# Fitting an antibody Fv to a tRNA-intron lyase

This site on the tRNA-intron lyase of Ancylostomatidae posed a mixed chemical problem: aliphatic and aromatic side chains lay beside acidic loops, so a binder had to cover nonpolar surface while accommodating groups that favor water. Every structure and binding outcome described here was computed, and none was measured.

Target sequence: MPCTRDHRARNIVFHDLWRKGYYLTSGEQYGCAYLVYEGIPGEVHAKYLLDFVMDDEEASMINIISLVRVATQVKKELLLAVVASDSSHPHYISFNRFRPYSKEYE

Starting Fv: VH: QVQLVQSGAEVKKPGASVKLSCKASGFNILFSTLSWVRQAPGQGLEWMGEIISILGKLNYAQKFQGRVTITADTSTSTAYMELSSLRSEDTAVYYCARGLPAVDLDSPDHIGAYFLSWGQGTLVTVSS VL: DIQMTQSPSSLSASVGDKVTITCHASQGISNRLAWYQQKPGKAPKPLIYAADTLQSGVPSRFSGGGSGADYTLTISSLQPEDFATYYCQQYRSYPLTFGQGTKVEIK

Modelled complex:
């Protein structure tokens, strides 16, 4: 079932980042799953916008590009967590190639 | 069920080229790293290169730079590897292998992959 | 390039034995290490990633350890199906490199 698979992926990603010492809050207002912090929310700014996909999911590059643009606008990096159906280890793809309104985007 | 099915065995003369295919099912290759790894008879494993489709990124081992071309067609879920200017020492079993990029979050540059799934292998024999 | 050196190159063991294979990297690889099992005529099968994490479906008699540049694969009680060649692979930096292999044979 789609909800069960999303729940599994979400739990795997949450647990992995929690174990690594990150703090997570809802990313709903940015259209992503989580905001990721290197310290206590409210004491530091979030470093990443995070969303996730299952590796067998049919996904559009348009959606991913839209999230990259949102992350650029708020001066954060986008992480895409990929969860394989045959692994409990999430893999992260960083879209840190963006430049926040630098000479390349003018 | 994840599967990688490779094209059949090839016999080539020195100087020729070979193009191998690897059909993926059970996953979306857009989110994968697809690598080619070869094994000469009685020898170990040798990584040749990879394609990371979502990033449009290619990485080749220096040894094969200029002779190897790796491509992927996400619409047909098929990866390809072409090796040119074949020599007898290119006689080997060629595997395609599925991985996911392993990224260090403290340094989010892409780091290579380990392999969750392997194709059955394709024997390429180069003889005069 | 990071060179991977396995030790021993081969070993003979009996069913029930504890087997340890070592893998030395020419520089630290930050636990970016995988282990594979390969039987003759077959593709490699993944066993371990991240130095110590078992792949799904791998028997618990397999374990991985180590850190920095030195890693181990241990089979706690060797079974008949474990006679194979074992490879380590680093994925810390390009090019991705494998150890030369360790052949485990029945005594």
């Amino acid at each position: 079932m789609p909800c069960t698979r999303d729940h599994r992926a979400r739990n795997i990603v949450f647990h992995d980042l929690w174990r690594k010492g990150y703090y997570l809050t809802s990313g709903e207002q940015y259209g992503c799953a989580y905001l990721v912090y290197e310290g206590i929310p409210g004491e530091v700014h979030a470093k990443y916008l995070l969303d996730f996909v299952m590796d067998d999911e049919e996904a559009s590059m348009i959606n991913i590009i839209s999230l990259v643009r949102v992350a650029t606008q708020v001066k954060k990096e986008l992480l895409l967590a990929v969860v394989a159906s045959d692994s409990s280890h999430p893999h992260y793809i960083s879209f840190n190639r963006f430049r926040p309104y630098s000479k390349e985007y003018e | 069920q994840v599967q990688l099915v490779q094209s059949g065995a090839e016999v080539k003369k020195p100087g020729a080229s070979v193009k191998l295919s690897c059909k993926a099912s059970g996953f979306n290759i857009l989110f994968s790293t697809l690598s080619w790894v070869r094994q000469a008879p009685g020898q170990g494993l040798e990584w040749m290169g990879e394609i990371i489709s979502i990033l449009g990124k290619l990485n080749y081992a220096q040894k094969f730079q200029g002779r190897v071309t790796i491509t992927a067609d996400t619409s047909t879920s098929t990866a390809y590897m072409e090796l040119s200017s074949l020599r007898s020492e290119d006689t080997a079993v060629y595997y395609c292998a599925r991985g996911l990029p392993a990224v260090d979050l403290d340094s989010p540059d892409h780091i290579g992959a380990y392999f969750l799934s392997w194709g059955q292998g394709t024997l390429v024999t180069v003889s005069s | 390039d990071i060179q991977m050196t396995q030790s021993p190159s081969s070993l003979s063991a009996s069913v029930g034995d504890k087997v340890t294979i070592t893998c030395h990297a020419s520089q630290g690889i930050s636990n970016r290490l995988a282990w594979y099992q390969q039987k003759p005529g077959k593709a490699p099968k993944p066993l371990i990633y991240a130095a110590d994490t078992l792949q799904s479906g791998v028997p618990s008699r397999f374990s991985g350890g180590g850190s920095g540049a030195d890693y181990t694969l241990t089979i706690s009680s060797l079974q008949p199906e474990d006679f194979a060649t074992y490879y380590c692979q680093q994925y810390r930096s390009y090019p991705l490199t494998f150890g030369q292999g360790t052949k485990v044979e029945i005594k």

Binder residues carry H: (heavy chain) or L: (light chain), target residues have no prefix, and numbering is sequential along each chain. Each step modified the working design, the best one found up to that point.

## 1. H:L55Q + H:D106T

H:Leu55 in CDR-H2 rested against Ile93 and Phe95, while H:Asp106 in CDR-H3 hydrogen-bonded to Tyr22. When H:L55Q + H:D106T was applied, binding was predicted to weaken. Glutamine kept only Ile93, and threonine made no lasting contact. Either loss could have been responsible.

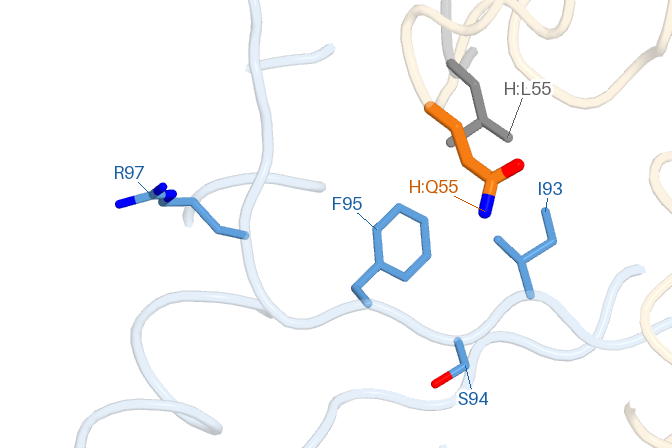
H:L55Q beside Ile93 and Phe95, with the old side chain gray, the new one orange and target residues blue. In every panel, a dashed line is a polar contact in that particular model; the description keeps to bonds found in a majority of the models.

## 2. H:I54R + H:L100M

H:Ile54 in CDR-H2 sat among Met61, Ile64, Ile93 and Phe95, and H:Leu100 in CDR-H3 touched Val82 and His91. The H:I54R + H:L100M variant's predicted affinity was far lower than the working design's. No reliable pose emerged. A charge within a nonpolar cluster was a plausible cause, although the swaps were not separated.

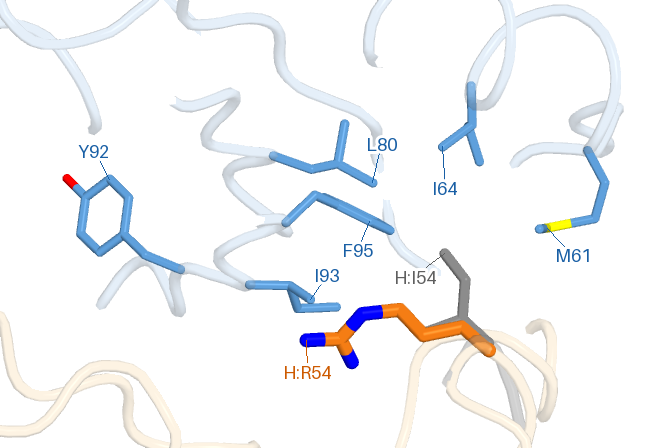
H:I54R, overlaid on the earlier pose, among Met61, Ile64, Ile93 and Phe95.

## 3. H:V103I

H:Val103 in CDR-H3 lay against Tyr92. With H:V103I, computed binding came out about equal, so valine stayed. Isoleucine kept that packing and formed a backbone hydrogen bond with Tyr92, without evident benefit.

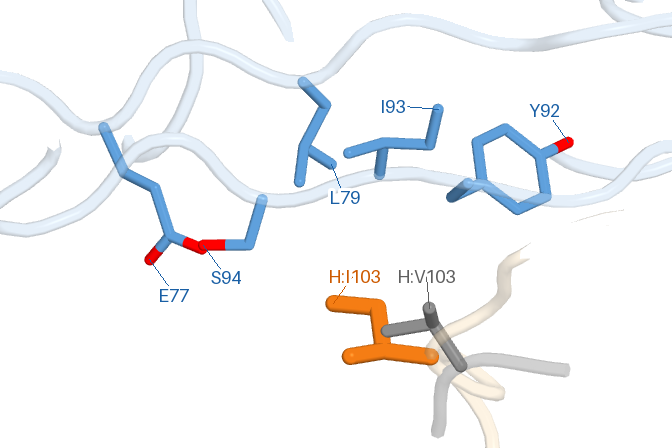
H:V103I near Leu79, Tyr92 and Ser94.

## 4. H:L55N + H:L105I

H:Leu55 covered Ile93 and Phe95, while H:Leu105 in CDR-H3 touched Tyr22, Leu79 and Tyr92 and bonded to Tyr48 through its backbone. In the prediction, H:L55N + H:L105I seemed to hurt binding. The variant could not be placed with confidence, and either asparagine's polarity or isoleucine's different branching might have disturbed the fit.

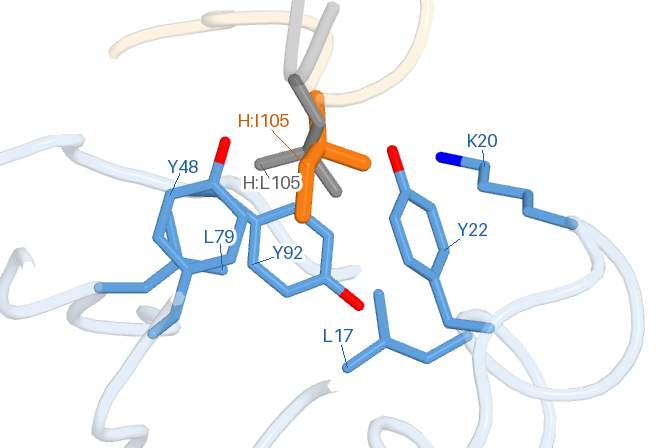
H:L105I near Tyr22, Tyr48, Leu79 and Tyr92.

## 5. H:I54Q

H:Ile54 bridged helical Met61 and Ile64 to Ile93 and Phe95. The computed effect of H:I54Q was strongly unfavorable, and the pose became uncertain. This single swap suggested that the cluster could not offer an amide the hydrogen bonds it would lose on leaving water.

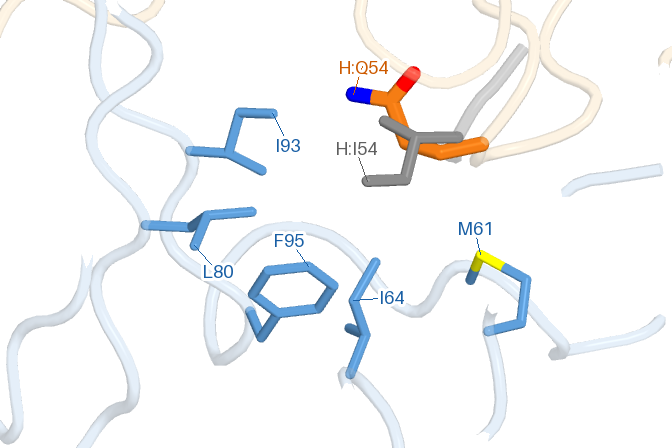
H:I54Q among Met61, Ile64, Ile93 and Phe95.

## 6. H:I52L

H:Ile52 in CDR-H2 had no persistent target contact. When H:I52L was applied, binding was expected to strengthen, and the swap entered the working design. Leucine only grazed Ile93, but H:His110 now met Ile93 and bonded to the Ser94 backbone, while H:Asp106 approached the similarly charged Glu38. The benefit may have been indirect, through a resettling of CDR-H3.

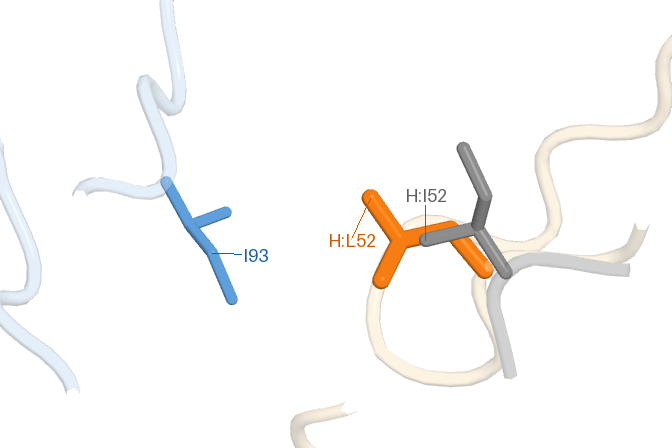
H:I52L beside Ile93.

## 7. H:A102Q

H:Ala102 in CDR-H3 scarcely reached Tyr92. The H:A102Q variant's modelled affinity appeared unchanged, and alanine was kept. Glutamine hydrogen-bonded to His91, but H:Leu105 lost its packing against Tyr92, perhaps cancelling the gain.

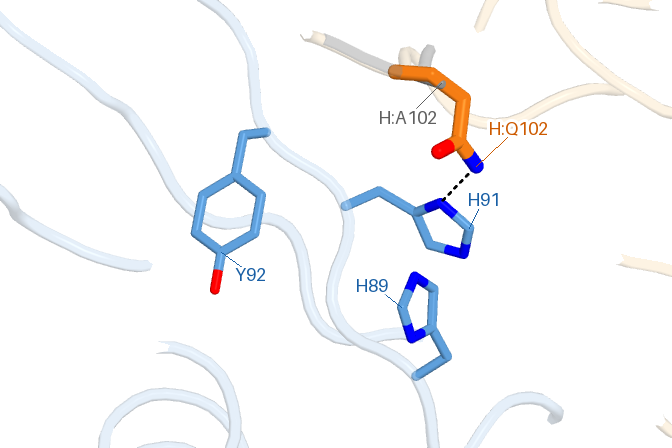
H:A102Q near His89, His91 and Tyr92.

## 8. H:L52F

H:Leu52 lightly brushed Ile93. With H:L52F, predicted binding came out level with the working design, which retained leucine. The ring met Ile93 more fully, yet H:Leu105 again left Tyr92, so extra bulk apparently traded one contact for another.

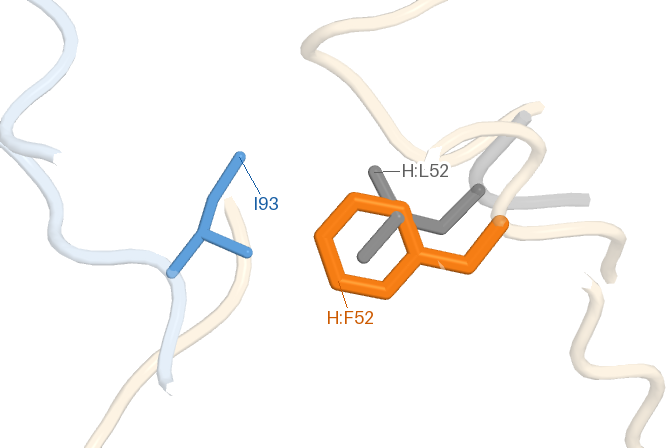
H:L52F beside Ile93.

## 9. H:I54R + H:V103A

H:Ile54 now contacted Ile64, Ile93 and Phe95, and H:Val103 lay along Tyr92, Ile93 and Ser94. As modelled, H:I54R + H:V103A seemed to hurt binding severely, leaving no dependable pose. Alanine may have sacrificed packing, but the result also matched the earlier polar replacements of H:Ile54.

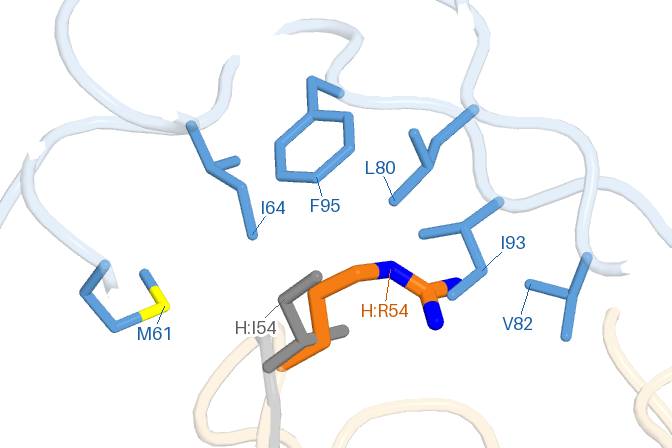
H:I54R, overlaid on the earlier pose, near Ile64, Ile93 and Phe95.

## 10. H:L100F

H:Leu100 at this stage leaned only on His91. The predicted effect of H:L100F was favorable, and it was carried forward. Phenylalanine reached Ala84 and Ser87 as well as His91, which also gained packing from H:Pro101 and a hydrogen bond with the H:Phe31 backbone. The broad ring probably covered this surface better than leucine had.

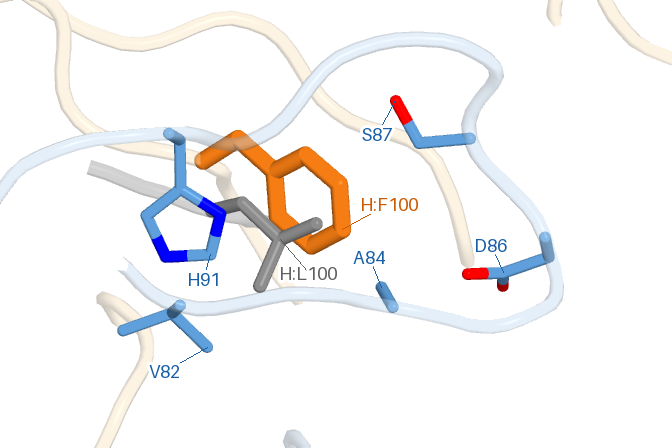
H:L100F near Ala84, Ser87 and His91.

## 11. H:D109N

H:Asp109 in CDR-H3 formed a salt bridge with Arg97. When H:D109N was applied, binding was predicted to persist essentially unchanged, and aspartate stayed. Asparagine merely skimmed Asn96, and H:Phe100 lost Ser87. The salt bridge apparently contributed little.

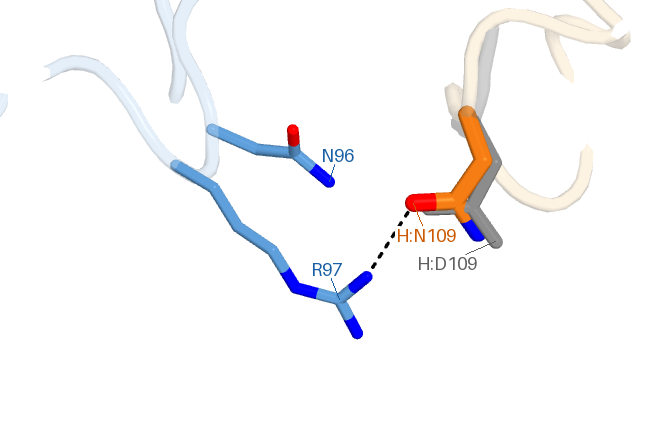
H:D109N beside Asn96 and Arg97.

## 12. H:L55D

H:Leu55 nestled against Ile93, Phe95 and Phe98. The H:L55D variant's computed affinity was much lower, and its placement was unresolved. Burying a carboxylate against these nonpolar residues was probably costly, in keeping with the losses in variants carrying glutamine or asparagine here.

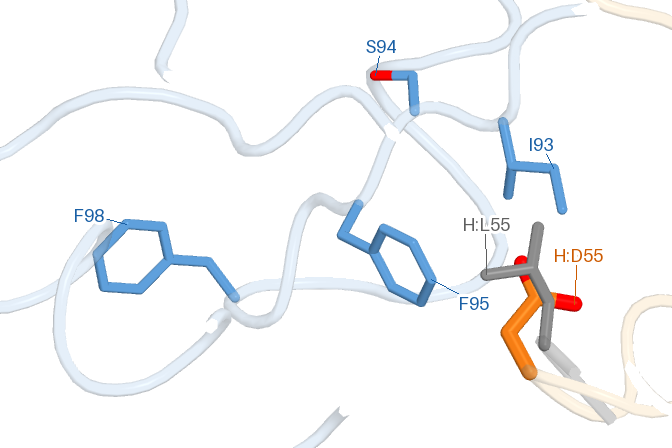
H:L55D near Ile93, Phe95 and Phe98.

## 13. H:H110V

H:His110 in CDR-H3 touched Ile93 and Ser94 and hydrogen-bonded to the Ser94 backbone. With H:H110V, modelled binding came out weaker. Valine, whose side chain cannot form that bond, contacted Phe98 instead. Elsewhere, contacts with Val82 and Arg97 appeared, but H:Phe31 lost its bond to His91, H:Ile54 lost Met61 and H:Phe100 lost Ser87. Histidine may therefore have helped align the wider interface.

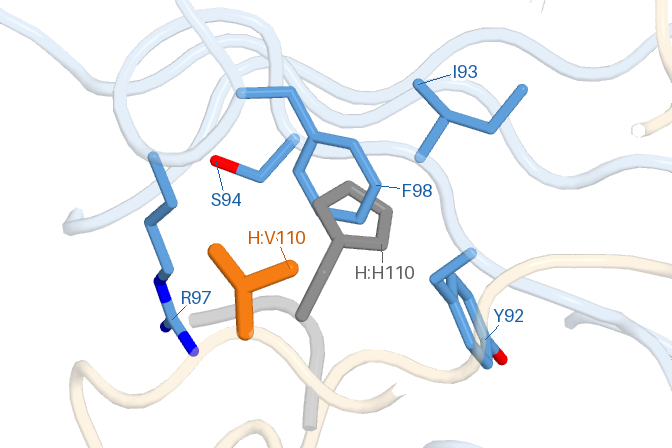
H:H110V near Ile93, Ser94 and Phe98.

## 14. H:V103H + H:L105M

H:Val103 contacted Tyr92 and Ser94, while H:Leu105 met Tyr22, Leu79 and Tyr92, with a backbone bond to Tyr48. In the calculation, H:V103H + H:L105M seemed to impair binding. Histidine added Leu79 and a backbone bond with Tyr92. Methionine gained packing against Leu17 and Tyr48 but gave up Tyr92 and the Tyr48 bond, and neighboring H:Asp106 lost its bonds to Tyr22 and Lys47. The lost hydrogen bonds may have outweighed the new packing, though neither swap could be blamed alone.

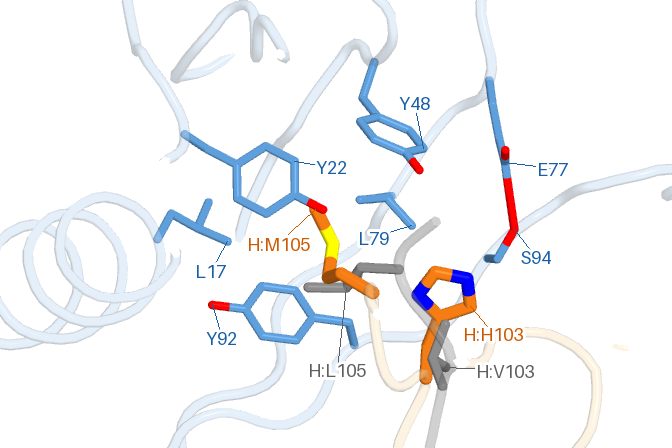
H:V103H + H:L105M near Leu17, Tyr22, Tyr48, Leu79 and Tyr92.

## 15. H:D106P + H:P108G

H:Asp106 bonded to Tyr22 and, through its backbone, Lys47, but lay near Glu38. H:Pro108, also in CDR-H3, touched Tyr48, Ser94 and Asn96, with a backbone bond to Ser94. The computed effect of H:D106P + H:P108G was favorable, and both were adopted. Of those interactions only the backbone bonds survived, while the H:Ser107 backbone gained one to Asn96. Relief of charge repulsion, a better loop shape, or both could have explained the improvement.

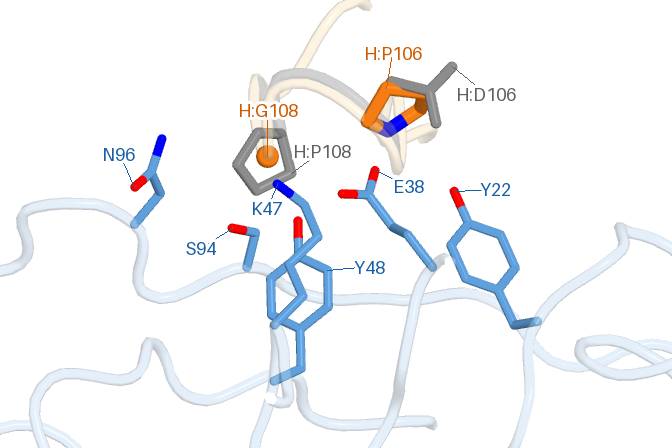
H:D106P + H:P108G near Glu38, Lys47, Ser94 and Asn96.

## 16. H:D109K

H:Asp109 by now only brushed Asn96. When H:D109K was applied, binding was expected to remain about the same, and the swap was not kept. Lysine made the same marginal contact, suggesting again that charge mattered little here.

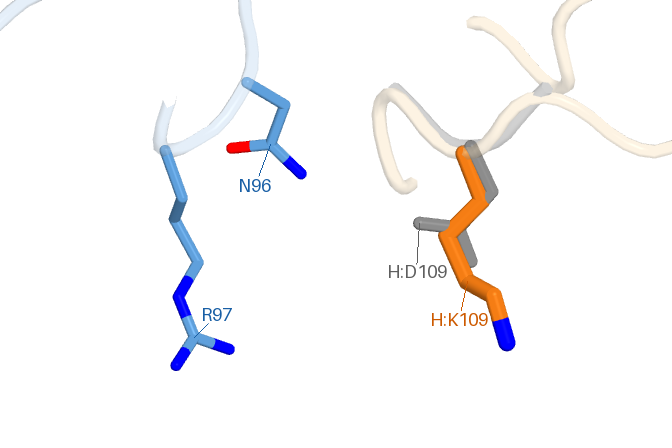
H:D109K beside Asn96 and Arg97.

## The resulting design and the target's preferences

The best design carried H:I52L + H:L100F + H:D106P + H:P108G. It had a confidently modelled interface and was predicted to bind far better than the start.

Final Fv: VH: QVQLVQSGAEVKKPGASVKLSCKASGFNILFSTLSWVRQAPGQGLEWMGEILSILGKLNYAQKFQGRVTITADTSTSTAYMELSSLRSEDTAVYYCARGFPAVDLPSGDHIGAYFLSWGQGTLVTVSS VL: DIQMTQSPSSLSASVGDKVTITCHASQGISNRLAWYQQKPGKAPKPLIYAADTLQSGVPSRFSGGGSGADYTLTISSLQPEDFATYYCQQYRSYPLTFGQGTKVEIK

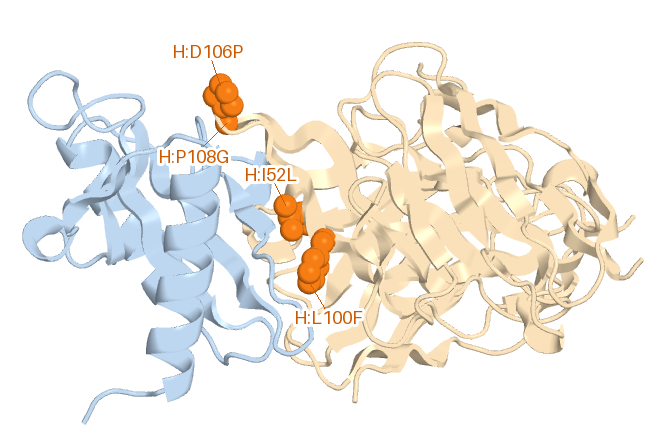
The final complex, with the target pale blue, the binder pale orange and side chains differing from the start as orange spheres.

The predictions favored nonpolar side chains at H:Ile54 and H:Leu55, covering the patch around Ile93 and Phe95, supported by leucine or phenylalanine at H:52. In CDR-H3 they favored an aromatic H:Phe100 against Ala84 and His91, a hydrogen-bonding H:His110 at Ser94, and the H:Pro106 and H:Gly108 pair, which preserved backbone bonds without placing an acid near Glu38. Aliphatic residues suited H:103 and H:105, although the latter was never changed alone.

H:Phe31 against Val53, Leu80 and Val82, H:Asn28 and H:Arg98 at Asp55, and L:Tyr49 at His89 also carried the modelled interface but went untested. H:102 and H:109 tolerated the swaps tried without benefit. Above all, the predictions argued against polar or charged side chains at H:54 and H:55, and against assuming that an added contact would improve binding when others were lost around it.